The target is a lipocalin-like domain-containing protein from Streptomyces.

Target sequence: MDKASQPTADPLLLAGTWKLLSLTSTEKGETTHPLGEDAHGQIMYTMDGCLSAQIGGSGGYIGYAGRYEFHNDVVVHHTIVGSTPQWENAALSRTVEFRDGLLILRAEPSNGLPAVTVVWKRLGR

Starting binder sequence: FMQEIRAFLIENLSEEELEAFLNGLMDFREEQKRAGLGGPAKSPEEAIAFYNRLLNFMLDFWRENGMTSAYASLREQKPELMAAARRSLAQ

Folding the sequences together gives this model.
């Protein structure tokens, strides 16, 4: 059941459980922590295309679940449930980088929202 | 095809060995991109070539890291894995 356009190792790398290391935003060259420096969380991806993400801290909480597509260094999170209307029934594009055992997801600035970088470390398969 | 590869990894590697392998696979992925091989396959032949490179990376990694059981098992299974990949991409 392969899509002809994407024979990659990416599903092997993305699938699993990941622990949040940091969630930062860059605005006017300045780095901030929208959920606080104490932000913590977990994201899980399955090989068959499901995801669940939960991130909390002193500055708030973001949660959502649904399905994902990953190709061309972009993962799109298609959420079916979310902690607020912003995170429900959305298509959330993130650029993906694997570096030094880390998963780095970046959201570009959009609709008045600043760029966000989220760094994850693998907890399990 | 990738689910079959994942099943093989789970069946044949300890948790520590799997973590080491996945770190190596991250490097393989980035190397493929730097070599211009990270884009979408433009033909079934390119897809098969990628699968062959992936399986050879796995064999080399395990041989180089002393994972002789995983190496021997994959070497034995590689022809059928490649045949299955070709059947999946045919038509």
């Amino acid at each position: 059941m392969d899509k002809a356009s994407q024979p990659t190792a990416d599903p092997l790398l993305l699938a699993g459980t990941w622990k949040l290391l940091s969630l930062t935003s860059t605005e006017k060259g300045e780095t901030t922590h929208p959920l606080g420096e104490d932000a913590h969380g977990q994201i899980m991806y399955t090989m068959d295309g499901c995801l669940s993400a939960q991130i909390g801290g002193s500055g708030g909480y973001i949660g959502y679940a649904g399905r994902y597509e990953f190709h061309n260094d972009v993962v799109v999170h298609h959420t079916i449930v979310g902690s607020t209307p912003q995170w429900e029934n959305a298509a959330l594009s993130r650029t993906v980088e694997f570096r030094d055992g880390l998963l780095i997801l970046r959201a570009e600035p959009s609709n008045g929202l600043p760029a966000v970088t989220v760094v994850w470390k693998r907890l399990g398969r | 095809f990738m689910q079959e590869i994942r099943a093989f990894l789970i069946e044949n590697l300890s948790e520590e060995e799997l973590e080491a392998f996945l770190n190596g696979l991250m490097d393989f992925r980035e190397e493929q991109k730097r070599a211009g091989l990270g884009g979408p396959a433009k033909s079934p032949e390119e897809a098969i070539a990628f699968y062959n490179r992936l399986l050879n990376f796995m064999l080399d990694f395990w041989r180089e890291n002393g994972m002789t059981s995983a190496y021997a098992s994959l070497r034995e299974q590689k022809p059928e894995l490649m045949a299955a990949a070709r059947r999946s991409l045919a038509q």

All structures and effects described here were computed, and none was confirmed by experiment.

The swap F50M, in helix 3 of the binder, was predicted to be neutral. F50 had rested against P7 and T8, in a loop near the target's N-terminus, and methionine reached the same residues. A flexible nonpolar chain was apparently an adequate substitute for the ring. The starting design remained the template.

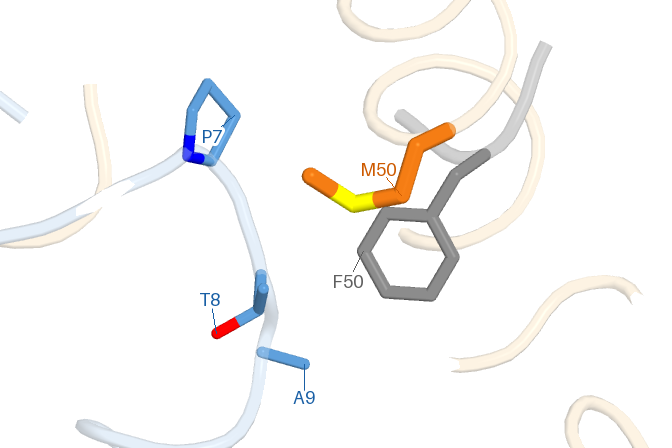
F50M near target P7, T8 and A9, with the old side chain in gray, the new one in orange and target residues in blue. Throughout, dashed lines are the polar contacts of just the one model drawn; a bond that most other predictions lack is treated as absent in the text.

With L22E, in helix 2, predicted binding was essentially unchanged. Leucine had packed against the target's R122, whereas glutamate formed salt bridges with R122 and R125 and touched target L13. The new charge pairs may only have repaid the cost of drawing a carboxylate out of water. The swap was not kept.

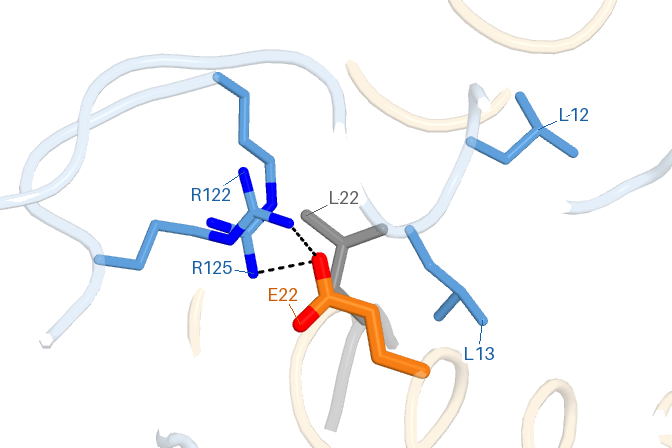
L22E with target L12, L13, R122 and R125.

L18D, one turn earlier in helix 2, was predicted to be strongly beneficial. Leucine had simply lain against R125, the target's C-terminal residue. Aspartate preserved that contact and added a salt bridge, while binder L9 also reached R125 and binder N23 formed a hydrogen bond to the backbone of target G101. A short acid probably complemented the arginine as a hydrocarbon could not. This mutant became the template.

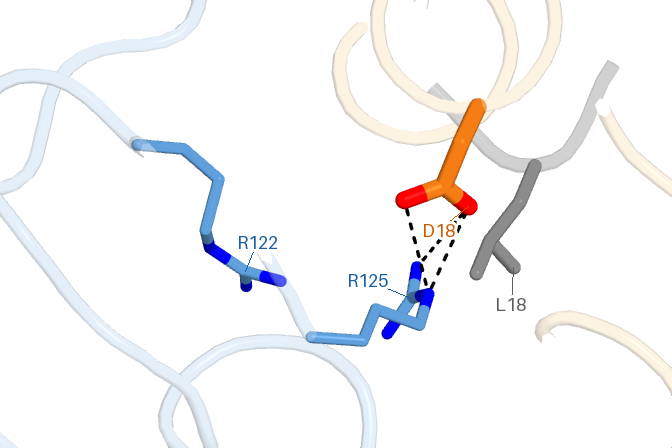
L18D with target R122 and R125.

A mutant combining P40Q, in a binder loop, with F50Q and L54Y, in helix 3, showed greatly reduced predicted binding. Q40 traded proline's packing on target Q6 for a backbone hydrogen bond with target N72, and Y54 reached target A9. However, Q50 only grazed P7 and T8, where phenylalanine had covered the target from P7 to A9. Lost nonpolar packing was a plausible cause, though the swaps could not be separated here. None was retained.

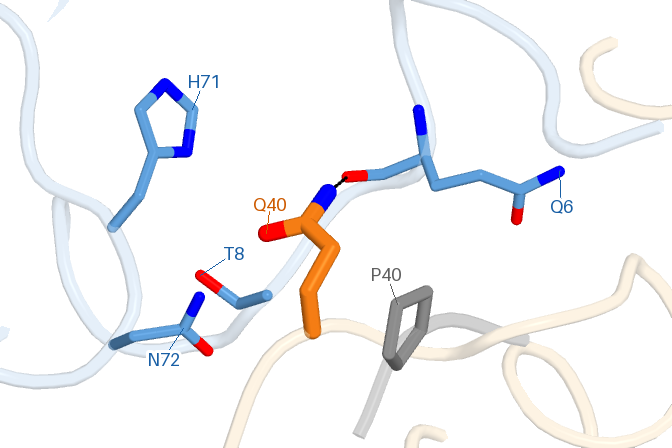
P40Q with target Q6, T8, H71 and N72.

Together, R6E in helix 1 and D18Y in helix 2 were predicted to be strongly deleterious. Binder R6 had packed on target M47 and R125 and hydrogen-bonded to the backbone of R125. Glutamate still touched M47 but lost its hold on R125. Tyrosine lay against R125 without being able to replace the aspartate's salt bridge. Either loss at the target's C-terminus could have mattered, and the template stood.

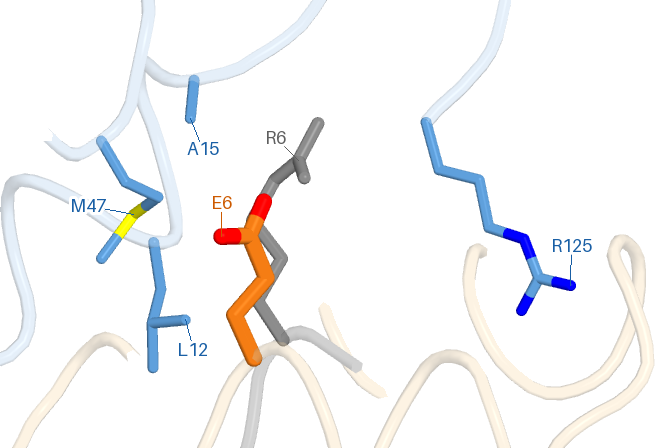
R6E with target L12, A15, M47 and R125.

F50Q alone sharply reduced predicted binding and was discarded. Glutamine again made only glancing contact with target P7 and T8, and binder A41 lost its contact with P7. Glutamine is close to methionine in size, so the difference between them probably lay in polarity, an amide being a poor partner for a proline ring. This swap could have sufficed to explain the earlier triple mutant.

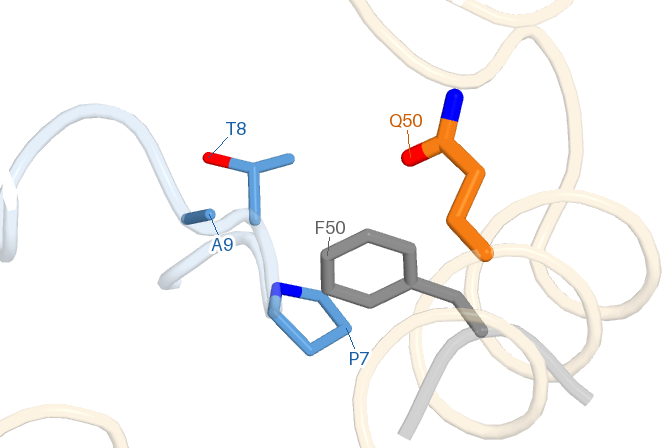
F50Q with target P7, T8 and A9.

The combination of R6S in helix 1 with M26I and R29S in helix 2 was predicted to be highly deleterious. Each shortened a side chain. S6 touched only target M47, and I26 kept target F98 but no longer reached R99 or G101. Binder R29 had formed salt bridges with target D10 and D73 while packing on L13 and F98, all of which serine gave up. Reach seemed important, although no single loss could be blamed. The template was left as it was.

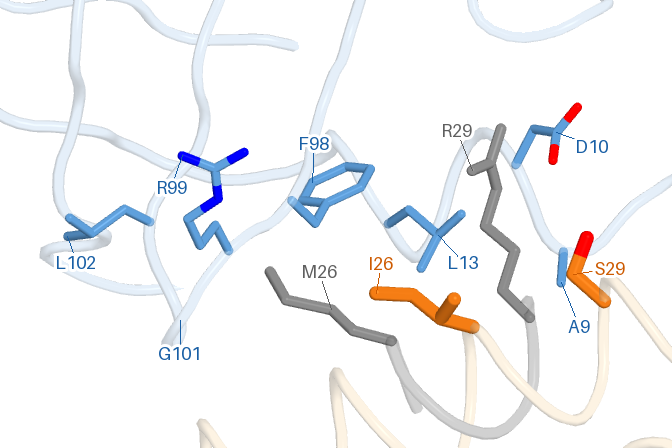
M26I and R29S with target A9, D10, L13, F98, R99, G101 and L102.

Predicted binding improved with F1M, at the binder's N-terminus, and N23M, in helix 2. Neither residue at position 1 made steady contact with the target. M23 exchanged asparagine's hydrogen bond to target G101 for packing against D100 in the same loop. Salt bridges also appeared from binder D18 to target R122 and from binder E19 to target K121. Helix 2 may have settled more favorably, but neither swap was tested alone. Both entered the template.

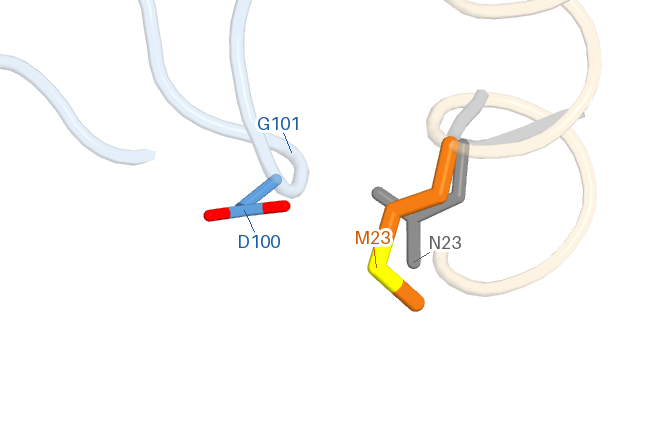
N23M with target D100 and G101.

L9Q in helix 1, paired with F28L in helix 2, caused a large drop in predicted binding. Binder L9 had packed on target R125, which glutamine scarcely brushed. F28 had touched target A9, while the smaller leucine found no steady partner. The hydrogen bond from binder R6 and the newly acquired salt bridges also disappeared. These nonpolar side chains may have supported the neighboring polar contacts, and the template kept both.

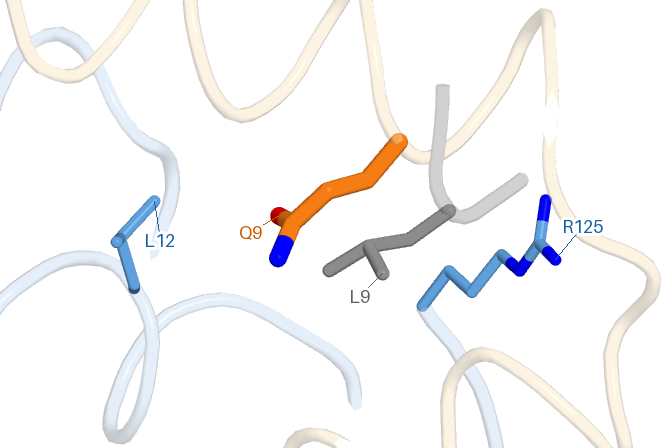
L9Q with target L12 and R125.

A mutant carrying Q3V and R6W in helix 1 and S43W in a loop was predicted to be strongly deleterious and was set aside. It yielded no reliable binding arrangement, so its contacts could not be interpreted. In the template, Q3 and R6 both packed on target M47, R6 also held R125, and S43 had no steady partner. A bulky indole may have been a poor replacement for the slender arginine, but that remained conjecture.

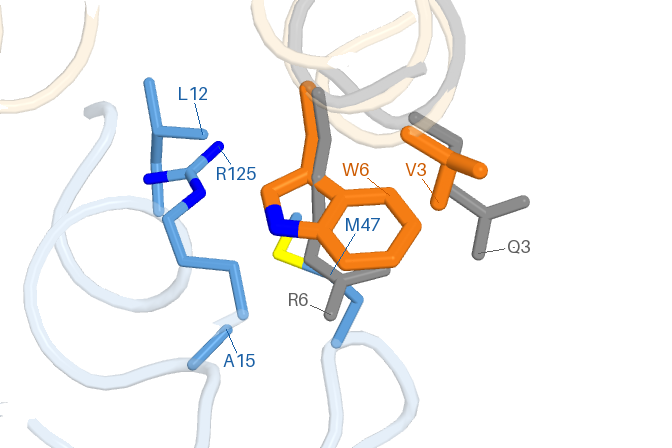
R6W and Q3V with target L12, A15, M47 and R125.

The single swap L22Q was predicted to be deleterious. Leucine had packed on target G101 and R122. Glutamine hydrogen-bonded to R122 but left G101, and the salt bridges from binder D18 to R122 and binder E19 to K121 were lost. Given the earlier neutral result with glutamate, a polar group here may need a full charge to make up for leucine's packing. L22 stayed in the template.

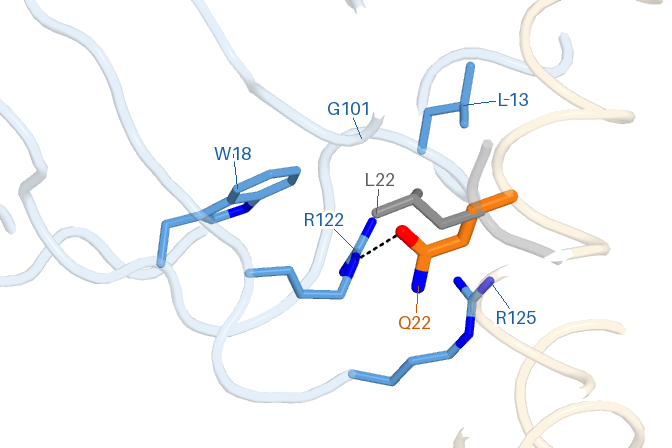
L22Q with target L13, W18, G101, R122 and R125.

When F50M was made on the current template, predicted binding improved. Methionine touched only target P7, where phenylalanine had spanned P7, T8 and A9. Around it, however, binder M2 gained packing on target P7 and P11, and binder A41 formed a backbone hydrogen bond with target Q6. The slimmer chain perhaps let the target's N-terminal segment settle against other binder residues. Neutral in the starting design, this swap evidently depended on its background, and it was now carried forward.

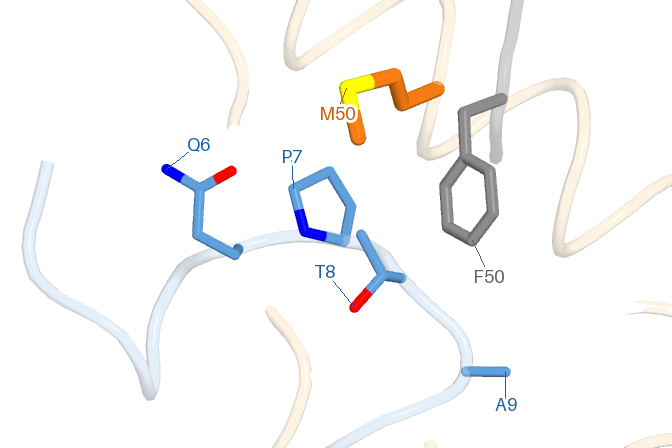
F50M with target Q6, P7, T8 and A9.

I5T in helix 1, P40Q in the loop and L89M in helix 4 were jointly predicted to be beneficial. T5 packed on target L12 as isoleucine had, Q40 packed on target Q6 as proline had, and position 89 remained without a steady partner. Elsewhere, binder D18 added a backbone hydrogen bond with target R122, and binder R29 reached target A9. Contacts at the swapped positions did not explain the gain. This mutant became the template.

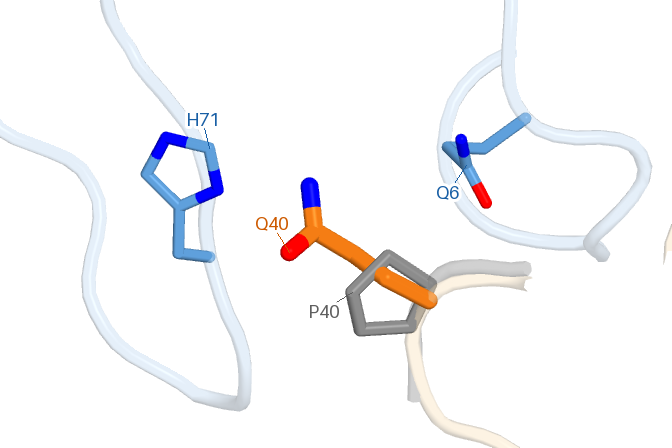
P40Q with target Q6 and H71.

The reversion M50F greatly reduced predicted binding and was not adopted. Phenylalanine once more spread across target P7, T8 and A9, but binder M2 lost target Q6 and P7, and binder L9 lost target L12. In this background the rigid ring seemed to gain its own contacts at the expense of those made by helix 1.

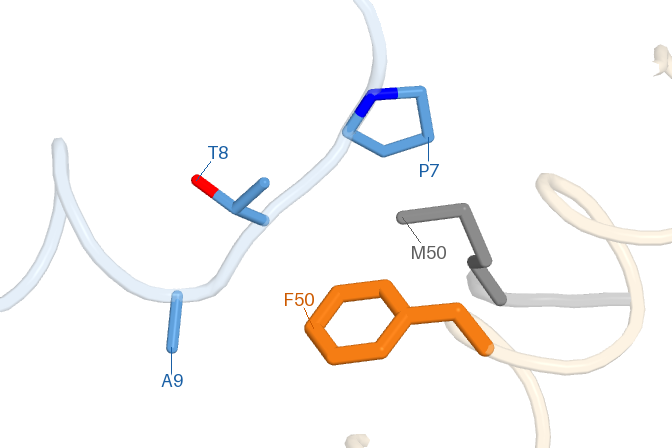
M50F with target P7, T8 and A9.

D18V and E19K in helix 2, together with L54F in helix 3, were predicted to be strongly deleterious. The binder took up a different position, in which none of the new side chains held steady contact. D18 had paired with target R122 and R125, whereas E19 and L54 had only skimmed the target. Removing acids and adding a lysine beside these arginines probably spoiled the charge match, though L54F may have contributed. The template was retained.

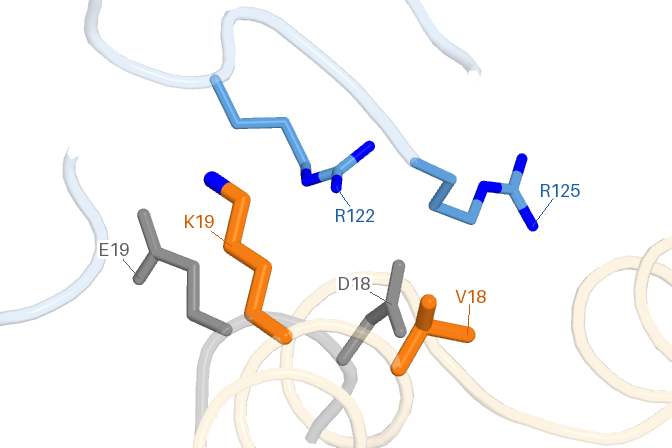
D18V and E19K with target R122 and R125.

With Y51E, in helix 3, predicted binding was greatly reduced, and the swap was rejected. Tyrosine had packed against target P7, while the mutant gave no dependable model of the complex. Aromatic rings stack well on proline, and a carboxylate offers no comparable surface, so lost packing was a likely cause. An effect on the binder's own fold could not be excluded.

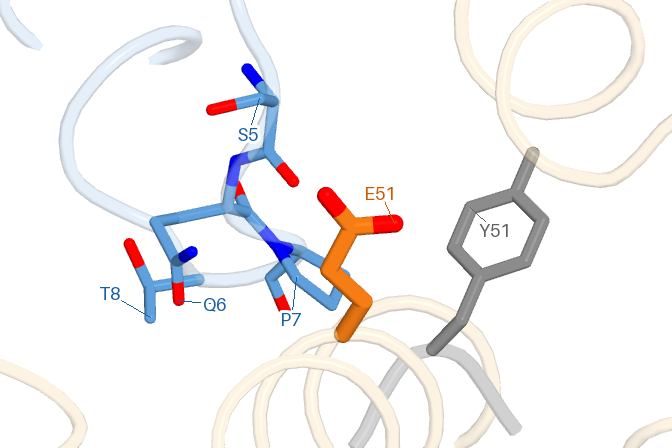
Y51E, laid onto the template's pose, with target S5, Q6, P7 and T8.

The best design overall carried F1M, I5T, L18D, N23M, P40Q, F50M and L89M. Its predicted binding was greatly improved over the start, and its interface was modelled with confidence.

Final binder sequence: MMQETRAFLIENLSEEEDEAFLMGLMDFREEQKRAGLGGQAKSPEEAIAMYNRLLNFMLDFWRENGMTSAYASLREQKPELMAAARRSMAQ

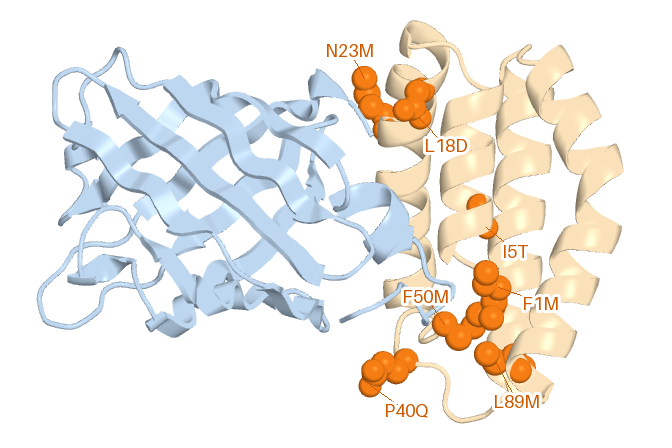
The final complex, with the target in pale blue, the binder in pale orange and side chains that differ from the start as orange spheres.

The predictions favored a binder that engaged both ends of the target chain. At the C-terminal end, target R122 and R125 were best met by an acid at binder position 18, supported by leucines at 9 and 22 and by R6, which reached the backbone of R125. At the N-terminal end, target P7 called for nonpolar or aromatic surfaces, supplied by binder M2, M50 and Y51. Flexible methionine suited position 50 better than phenylalanine once the surrounding design had changed.

Between these sites, binder L25 and M26 covered a nonpolar patch including target L12, L13 and F98, while binder R29 and K33 met the target's acids, R29 pairing with D10 and D73 and K33 with D73. Long side chains appeared preferable here, although that evidence, like the evidence for R6 and L9, came only from combined swaps. The predictions argued against glutamine at binder positions 22 and 50, glutamate at 51, and combinations that removed the acid at 18 or the arginines at 6 and 29.